# Shaping a minibinder against ribosomal protein uL24

The target is large ribosomal subunit protein uL24 from Cytomitobacter, possibly a single domain of it: MNAINLRIKMGDVVIITNGKDKGASGKISLIDKKNMRVIVEGLNMQTMHQKPTNTAQGGIIKREKSMHVSNVAHIENGKPSKTKYVFKNDKKVLVFRKSEKEVRS

The starting design is a 75-residue minibinder: QYARNSIELLAASVEEAIARLRAARDIIKELAKDGPVLLKITDDKGNVSESKFTVKKDNTIEFPFEGQKYTVSLN

Predicted complex (target, then binder):
């Protein structure tokens, strides 16, 4: 559980592994580290009713809803890919398990 | 030992940072109940603005961007 949180950083491109957006991918735009949740740009959209205010008319809006990090994976070649840490020059680097290419280059 | 009370986000402009903070207002308000929240904003050039904030009585927060401080309403 904590390893998933340690592997994801801002700007990583991830693919959704569960739910209505399964198979879609996007860039992480927000990380909530306390609750282990992320927002992925353009995905997990929720339709909401916005109440009228003195200055704005209400209506139907769409807003990105956060999702738990367990529902995303790093993407390689359009597919979810497992990752691992390796040591290069005494530094821990995140790589894809099969290709061993660095996730962040 | 515990999950850090922090939010990280990407924003290329102050307007984008405001929009993303407002979109995450429920998250921000929940986290702020446990004390100050660490905010890290990374722009498209890799520059990082970092500060701690609390939610003020008028439901506003202060955040840094490009060396300046801004205020956004979470109402």
């Amino acid at each position: 559980m904590n390893a998933i949180n340690l592997r994801i950083k801002m700007g990583d491109v991830v693919i959704i592994t569960n739910g209505k957006d399964k198979g879609a991918s996007g860039k992480i735009s927000l990380i909530d580290k306390k609750n282990m949740r992320v927002i992925v740009e353009g995905l997990n959209m929720q339709t909401m009713h916005q109440k009228p205010t003195n200055t704005a008319q209400g209506g139907i809006i769409k807003r990105e809803k956060s999702m738990h990090v367990s529902n995303v994976a790093h993407i390689e070649n359009g597919k979810p890919s497992k990752t691992k840490y390796v040591f290069k020059n005494d530094k821990k680097v995140l790589v894809f398990r099969k290709s061993e290419k660095e996730v962040r280059s | 030992q515990y999950a850090r009370n922090s939010i990280e986000l990407l924003a290329a402009s102050v307007e984008e940072a405001i929009a993303r903070l407002r979109a995450a207002r429920d998250i921000i308000k929940e986290l702020a109940k446990d004390g100050p929240v660490l905010l890290k904003i990374t722009d498209d050039k890799g520059n990082v603005s970092e500060s701690k904030f609390t939610v003020k009585k008028d439901n506003t927060i202060e955040f840094p961007f490009e060396g300046q401080k801004y205020t956004v309403s979470l109402n």

The site centers on the target's strand from Lys27 to Asp32 and the short helix after it, with target Met10, Glu41 and Lys62 to Glu64 nearby. The binder's first strand pairs with that strand through backbone hydrogen bonds, and its first helix lies alongside. All structures and binding outcomes here come from prediction, not experiment.

Each variant is compared with the parent sequence, the best design up to that point. Target residues are labeled as such, and all others belong to the binder.

## L9M+I27L

With L9M+I27L in place, the binder is predicted to bind worse. In the parent, strand residue Leu9 rests against target Leu30, and helix residue Ile27 against target Asp32. Both replacements stay hydrophobic but change shape. The variant cannot be placed reliably on the target, so there are no new contacts to explain the loss.

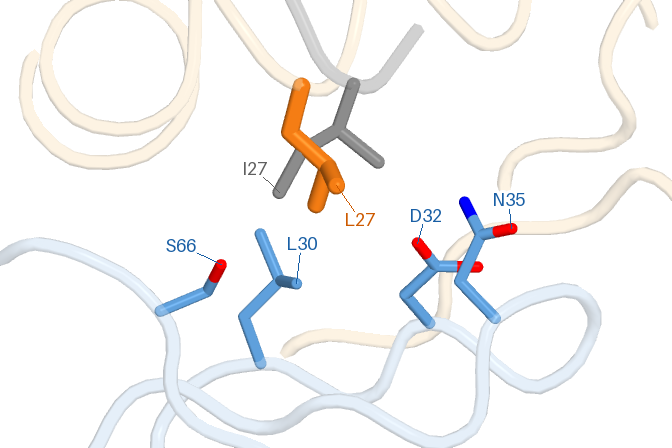
I27L near target Leu30, Asp32 and Ser66, with the old side chain gray, the new one orange and target residues blue. Here and below, any dashes link polar atoms that lie close in one sampled model; the text goes by what most predictions agree on, which may be fewer bonds.

## L10Q+R20E

The modeled interaction suffers with L10Q+R20E, and no dependable pose emerges. Leu10 in the parent touches target Met10 and forms a backbone hydrogen bond with target Ser29, while helix residue Arg20 makes a salt bridge with target Glu41. Glutamine is a more polar partner for methionine, and glutamate would repel Glu41, so either mutation could be responsible.

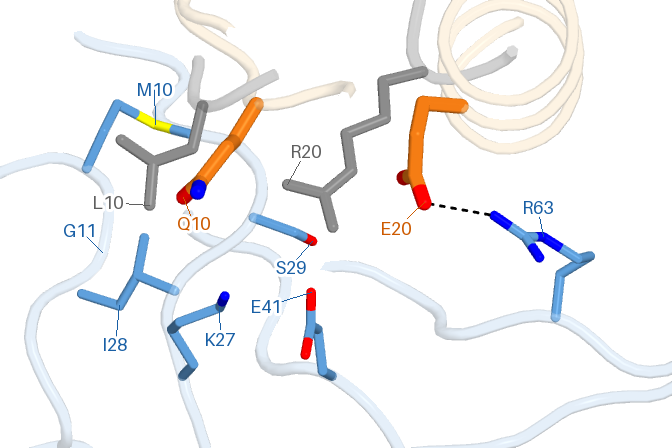
L10Q and R20E with target Met10, Lys27, Ser29 and Glu41.

## I7G+L9R

Predicted affinity worsens for I7G+L9R. Ile7 and Leu9 project from the same face of the strand, and both lean on target Leu30 in the parent. Glycine removes one side chain and loosens the backbone, while arginine brings charge to a greasy patch. That may be why the complex becomes uncertain.

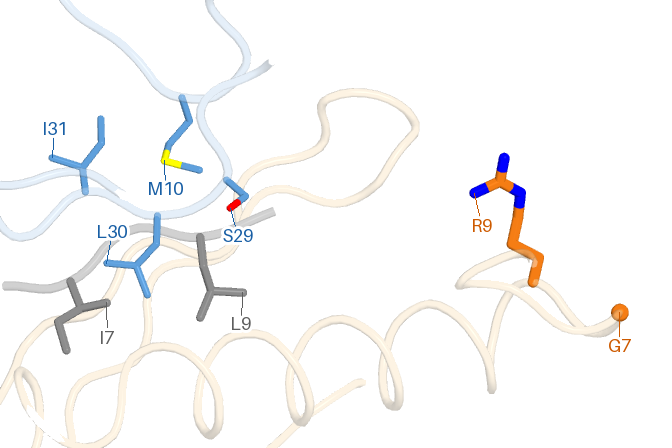
I7G and L9R laid onto the parent's pose, near target Ser29, Leu30 and Ile31.

## S6R+I27L

With S6R+I27L, the binder is expected to bind less well, and its position is unresolved. The parent's Ser6 hydrogen-bonds to target Lys33 backbone to backbone. Arginine could keep that bond, but would add positive charge near target Lys33 and Lys34. I27L again alters the residue against target Asp32, and the two effects cannot be separated.

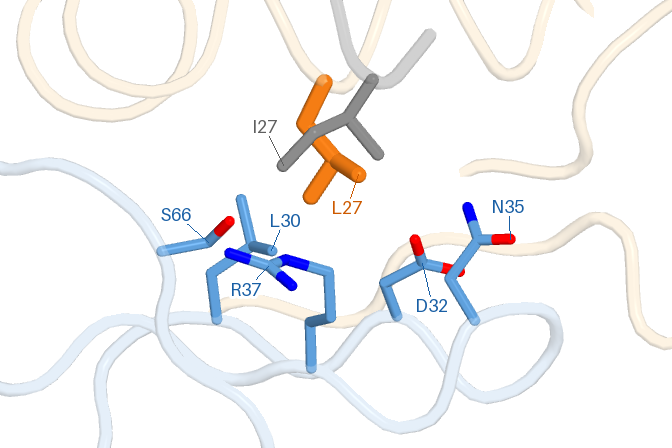
I27L with target Leu30, Asp32, Asn35 and Ser66.

## R20N+E30M

The computed interaction weakens with R20N+E30M, leaving no trustworthy pose. Asparagine is short and neutral, so it cannot reproduce the salt bridge from Arg20 to target Glu41. Glu30, farther along the helix, only grazes target Asn35 in the parent, which makes position 20 the likelier cause.

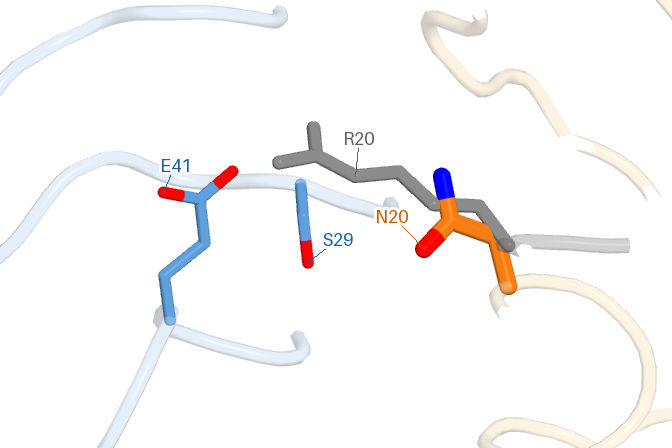
R20N beside target Ser29 and Glu41.

## R20T+R25K

Predicted affinity falls for R20T+R25K, again without a settled binding mode. Threonine gives up the charge that pairs with target Glu41. Arg25 sits near the like-charged target Arg63, and lysine would not relieve that repulsion. Losing Arg20 is the common thread with earlier variants, though it has not been changed alone.

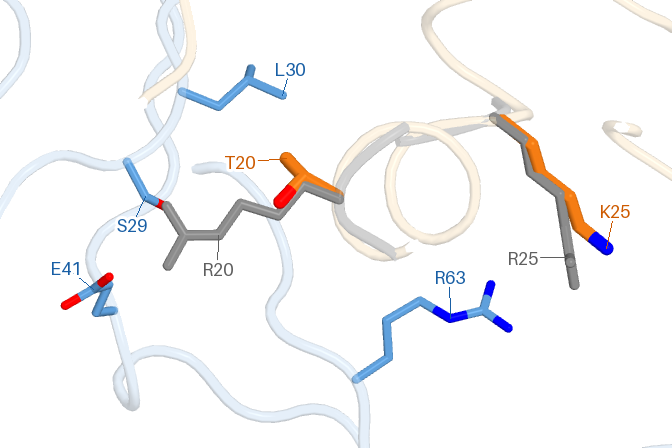
R20T and R25K laid onto the parent's pose, with target Ser29, Glu41 and Arg63.

## A23L+I27L

With A23L+I27L in place, the binder is predicted to bind better, and both mutations enter the parent sequence. Ala23 only brushes target Arg63, whereas Leu23 lies against target Lys62 and Glu64 and gains a backbone hydrogen bond with the latter. Charged residues have nonpolar stems on which a leucine can rest. Leu27 keeps the contact with target Asp32.

Elsewhere, Arg20 settles against target Ser29 and Asp26 against target Arg63, while Arg4 loses its backbone bond to target Lys34. The new contacts point toward A23L, but the gain belongs to the pair.

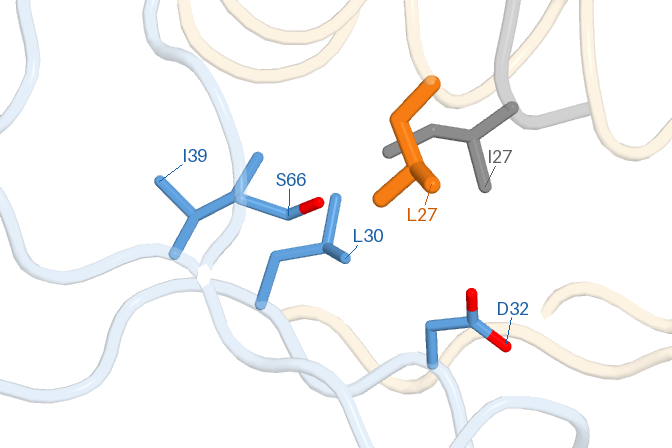
I27L among target Leu30, Asp32, Ile39 and Ser66.

## N5W+L27Q

The modeled interaction suffers badly with N5W+L27Q, and the binder no longer docks convincingly. In the parent, Asn5 touches target Lys34 and Leu27 touches target Asp32. Tryptophan may be too bulky at the start of the strand, or glutamine too polar for a position where both isoleucine and leucine can pack.

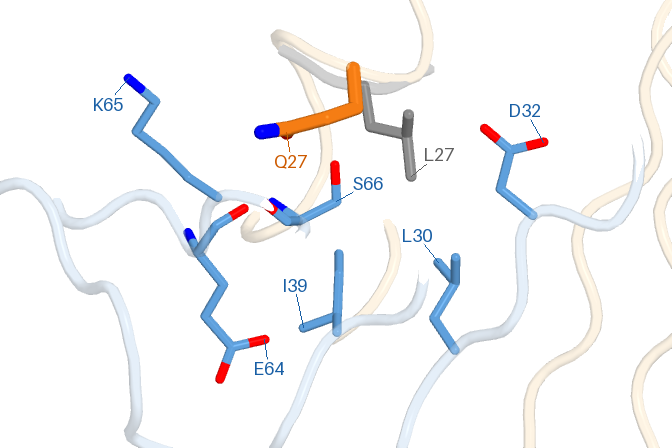
L27Q laid onto the parent's pose, near target Leu30, Asp32, Ile39 and Ser66.

## L9M+I18K

Predicted affinity improves for L9M+I18K, which becomes the parent. Met9 rests on target Leu30 as leucine did, and helix position 18 makes no lasting target contact before or after. Arg4 regains its backbone bond to target Lys34, but the contacts explain little else. L9M also appeared in a weaker variant, so a mutation has to be judged with its companions.

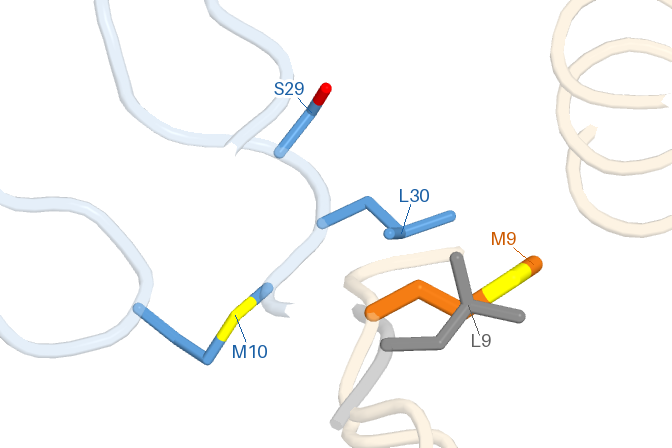
L9M with target Met10, Ser29 and Leu30.

## I7L+R25K

With I7L+R25K, the binder is expected to bind far worse, and its placement becomes unreliable. Ile7 covers target Leu30 in the parent, and Arg25 now lies along target Ile61 and Arg63. Both swaps look mild, but leucine lacks the beta branching that suits a strand, and lysine lacks arginine's flat packing surface. Either difference might matter.

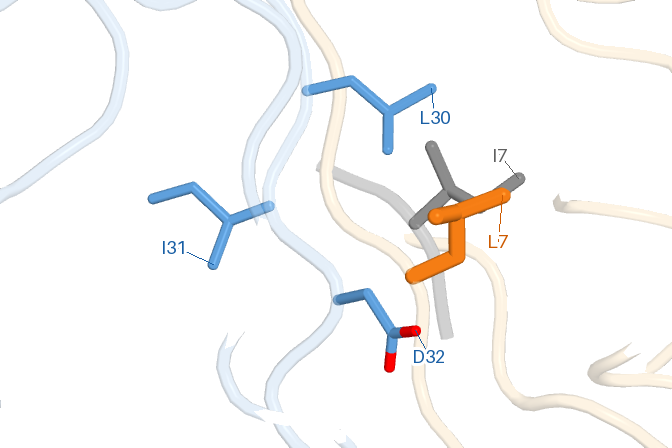
I7L beside target Leu30, Ile31 and Asp32.

## L10D+R20E

The computed interaction deteriorates sharply with L10D+R20E, and no credible pose remains. Aspartate is a poor strand former and a poor substitute for Leu10 against target Met10. Glu20 replaces an arginine that both hydrogen-bonds to target Ser29 and pairs with target Glu41, probably turning attraction into repulsion.

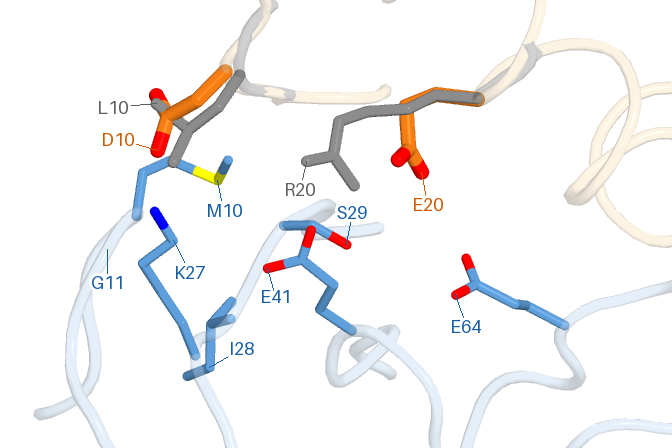
L10D and R20E laid onto the parent's pose, with target Met10, Lys27, Ser29 and Glu41.

## E30D+T42I

Predicted affinity rises for E30D+T42I, and both mutations are kept. Position 30 has no steady target contact with either acid. On the second strand, Thr42 has none either, but Ile42 reaches target Met10. Leu10 also gains contact with target Lys27, and Leu27 with target Leu30. Extra hydrophobic cover for the methionine is a plausible explanation, although T42I is not tested alone.

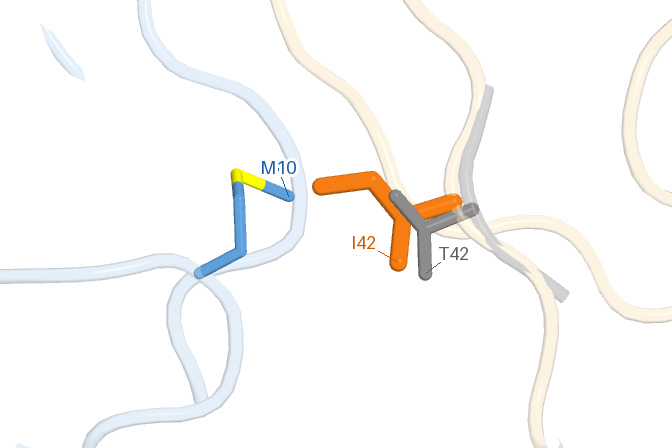
T42I next to target Met10.

## E8L+A24P

With E8L+A24P in place, the binder is predicted to bind much worse and cannot be positioned with confidence. The parent's Glu8 touches target Met10, forms a backbone bond with target Ile31 and makes a salt bridge with target Lys33. Leucine cannot supply that charge. Ala24 lightly touches target Leu30, Ile39 and Glu64, and a proline there could distort the helix.

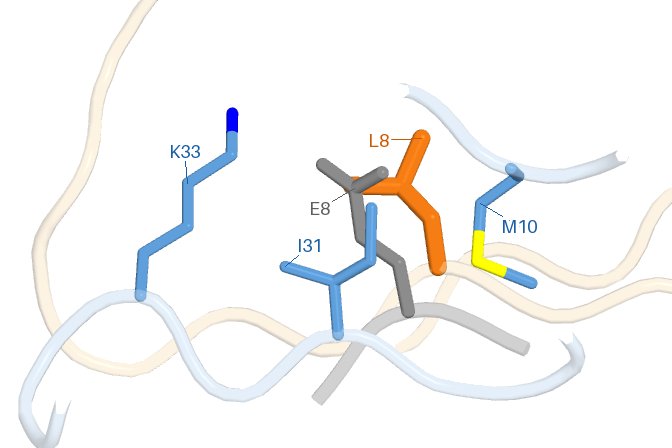
E8L with target Met10, Ile31 and Lys33.

## Y2P+R22N

The modeled interaction is essentially unaffected by Y2P+R22N, and the parent stays. Position 2, in the opening loop, has no stable target contact as tyrosine or proline. Asn22 loses only a glancing touch between Arg22 and target Lys62. Both positions seem peripheral.

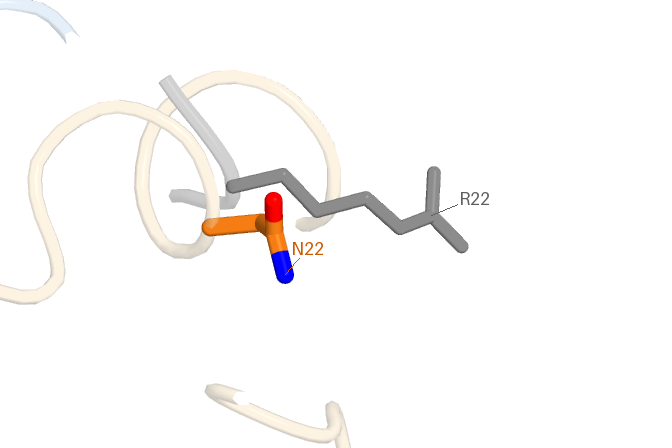
R22N, with no target residue close enough to draw.

## K29L+K52V

Predicted affinity improves for K29L+K52V, which is carried forward. Neither position, in the first helix and third strand respectively, holds a target contact before or after. Leu10 gains contact with target Ser29, while Asn5 leaves target Lys34, Ser6 loses its backbone bond to target Lys33, and Glu8 stops packing on that lysine. Arg4 and Arg25 end up near like charges.

These shifts do not explain the gain. Leucine favors helices and valine favors strands, so the effect may be indirect, through the binder's own fold.

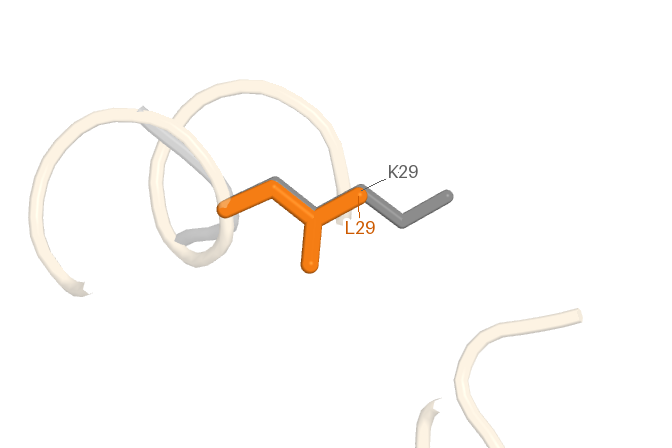
K29L, with no target residue near enough to be shown.

## R4K+L10E

With R4K+L10E, the binder is expected to bind worse. Loop residue Arg4 sits near the like-charged target Lys34, which Lys4 only skims. Glu10 still touches target Met10 and forms a salt bridge with target Lys27, but loses leucine's packing on target Lys27 and Ser29 and the backbone bond to Ser29. Although Ser6 recovers its bond to target Lys33, the new charge pair apparently does not make up for looser pairing at position 10.

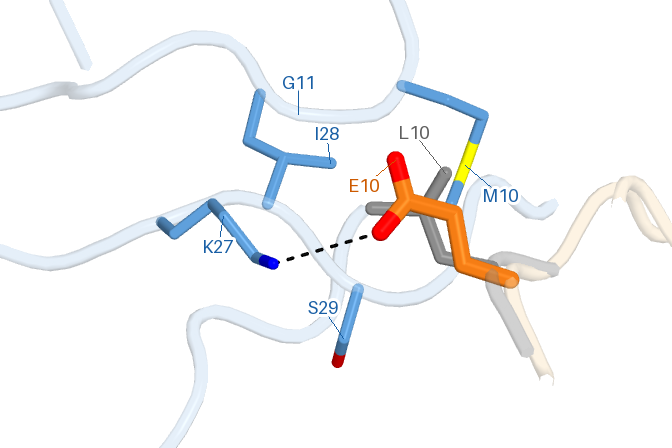
L10E with target Met10, Lys27 and Ser29.

## E8F+L23K

The computed interaction suffers with E8F+L23K. Phe8 keeps the backbone bond to target Ile31 and lies against target Met10 and Lys33, but the salt bridge to Lys33 is gone. Lys23 retains leucine's contacts with target Glu64 yet loses target Lys62, perhaps through charge repulsion. Backbone bonds return at Arg4 and Ser6 without rescuing the variant, and either mutation could carry the cost.

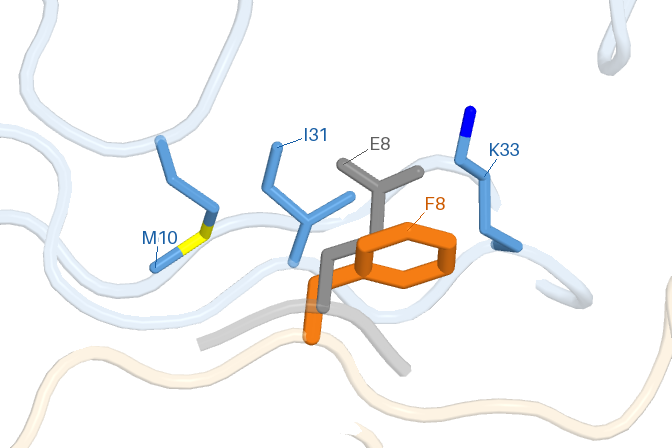
E8F among target Met10, Ile31 and Lys33.

## R4D+R20L

Predicted affinity drops steeply for R4D+R20L. Asp4 removes the like-charge pairing with target Lys34 and forms a backbone bond to it. Leu20 rests on target Ser29 and Leu30, but cannot make arginine's hydrogen bond to Ser29 or its salt bridge with target Glu41. Leu23 also slips off target Lys62. Since position 4 looks more comfortable than before, the loss of Arg20 is the likelier explanation.

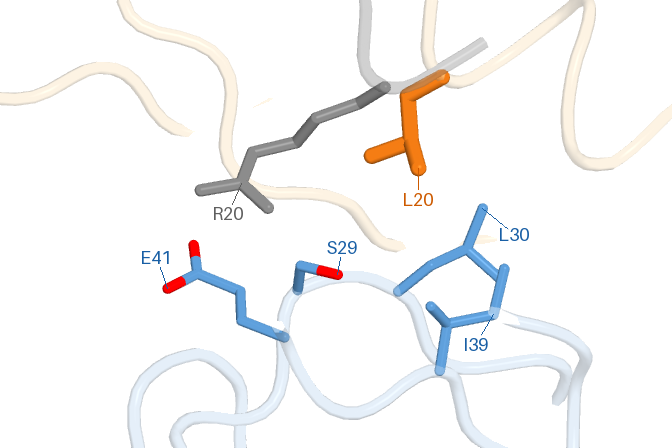
R20L with target Ser29, Leu30, Ile39 and Glu41.

## The resulting design

The best design carries L9M+I18K+A23L+I27L+K29L+E30D+T42I+K52V. It is predicted to bind far better than the starting design, with a confidently modeled interface.

Its sequence is: QYARNSIEMLAASVEEAKARLRLARDLILDLAKDGPVLLKIIDDKGNVSESVFTVKKDNTIEFPFEGQKYTVSLN

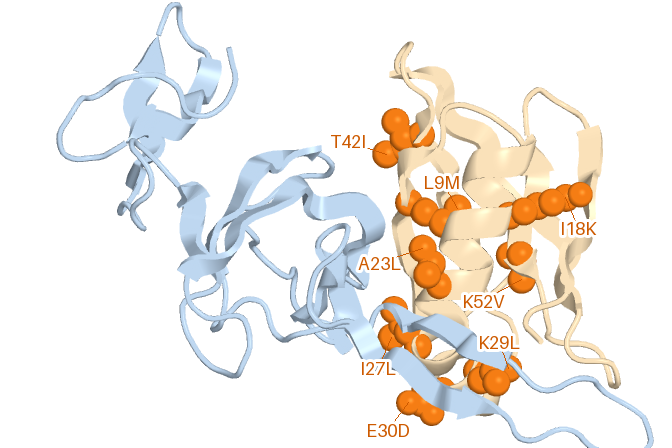
The final complex, with the target pale blue, the binder pale orange and side chains that differ from the start as orange spheres.

## What this target wants from a binder

Because mutations come in pairs, these preferences are inferences. The predictions favor a strand paired with the target's backbone at Ser29 and Ile31, through binder positions 10 and 8. Hydrophobic side chains support it, with Ile7 and methionine or leucine at 9 on target Leu30, and Leu10 and Ile42 on target Met10.

They also favor Glu8 opposite target Lys33 and, most consistently, Arg20 reaching target Ser29 and Glu41. Along the helix, the favored arrangement has Leu23 against target Lys62 and Glu64, Arg25 along target Arg63, Leu27 against target Ile39 and Ser66, and Leu31 on target Asp32.

The predictions argue against replacing Arg20, putting polar or acidic residues at 10, or trading Glu8 for a hydrophobic residue. Variants with a charge at 9 or 23, glutamine at 27 or proline at 24 also fare poorly, and even conservative swaps at 7 and 25 deserve caution. Positions 2 and 22 appear to leave room for change.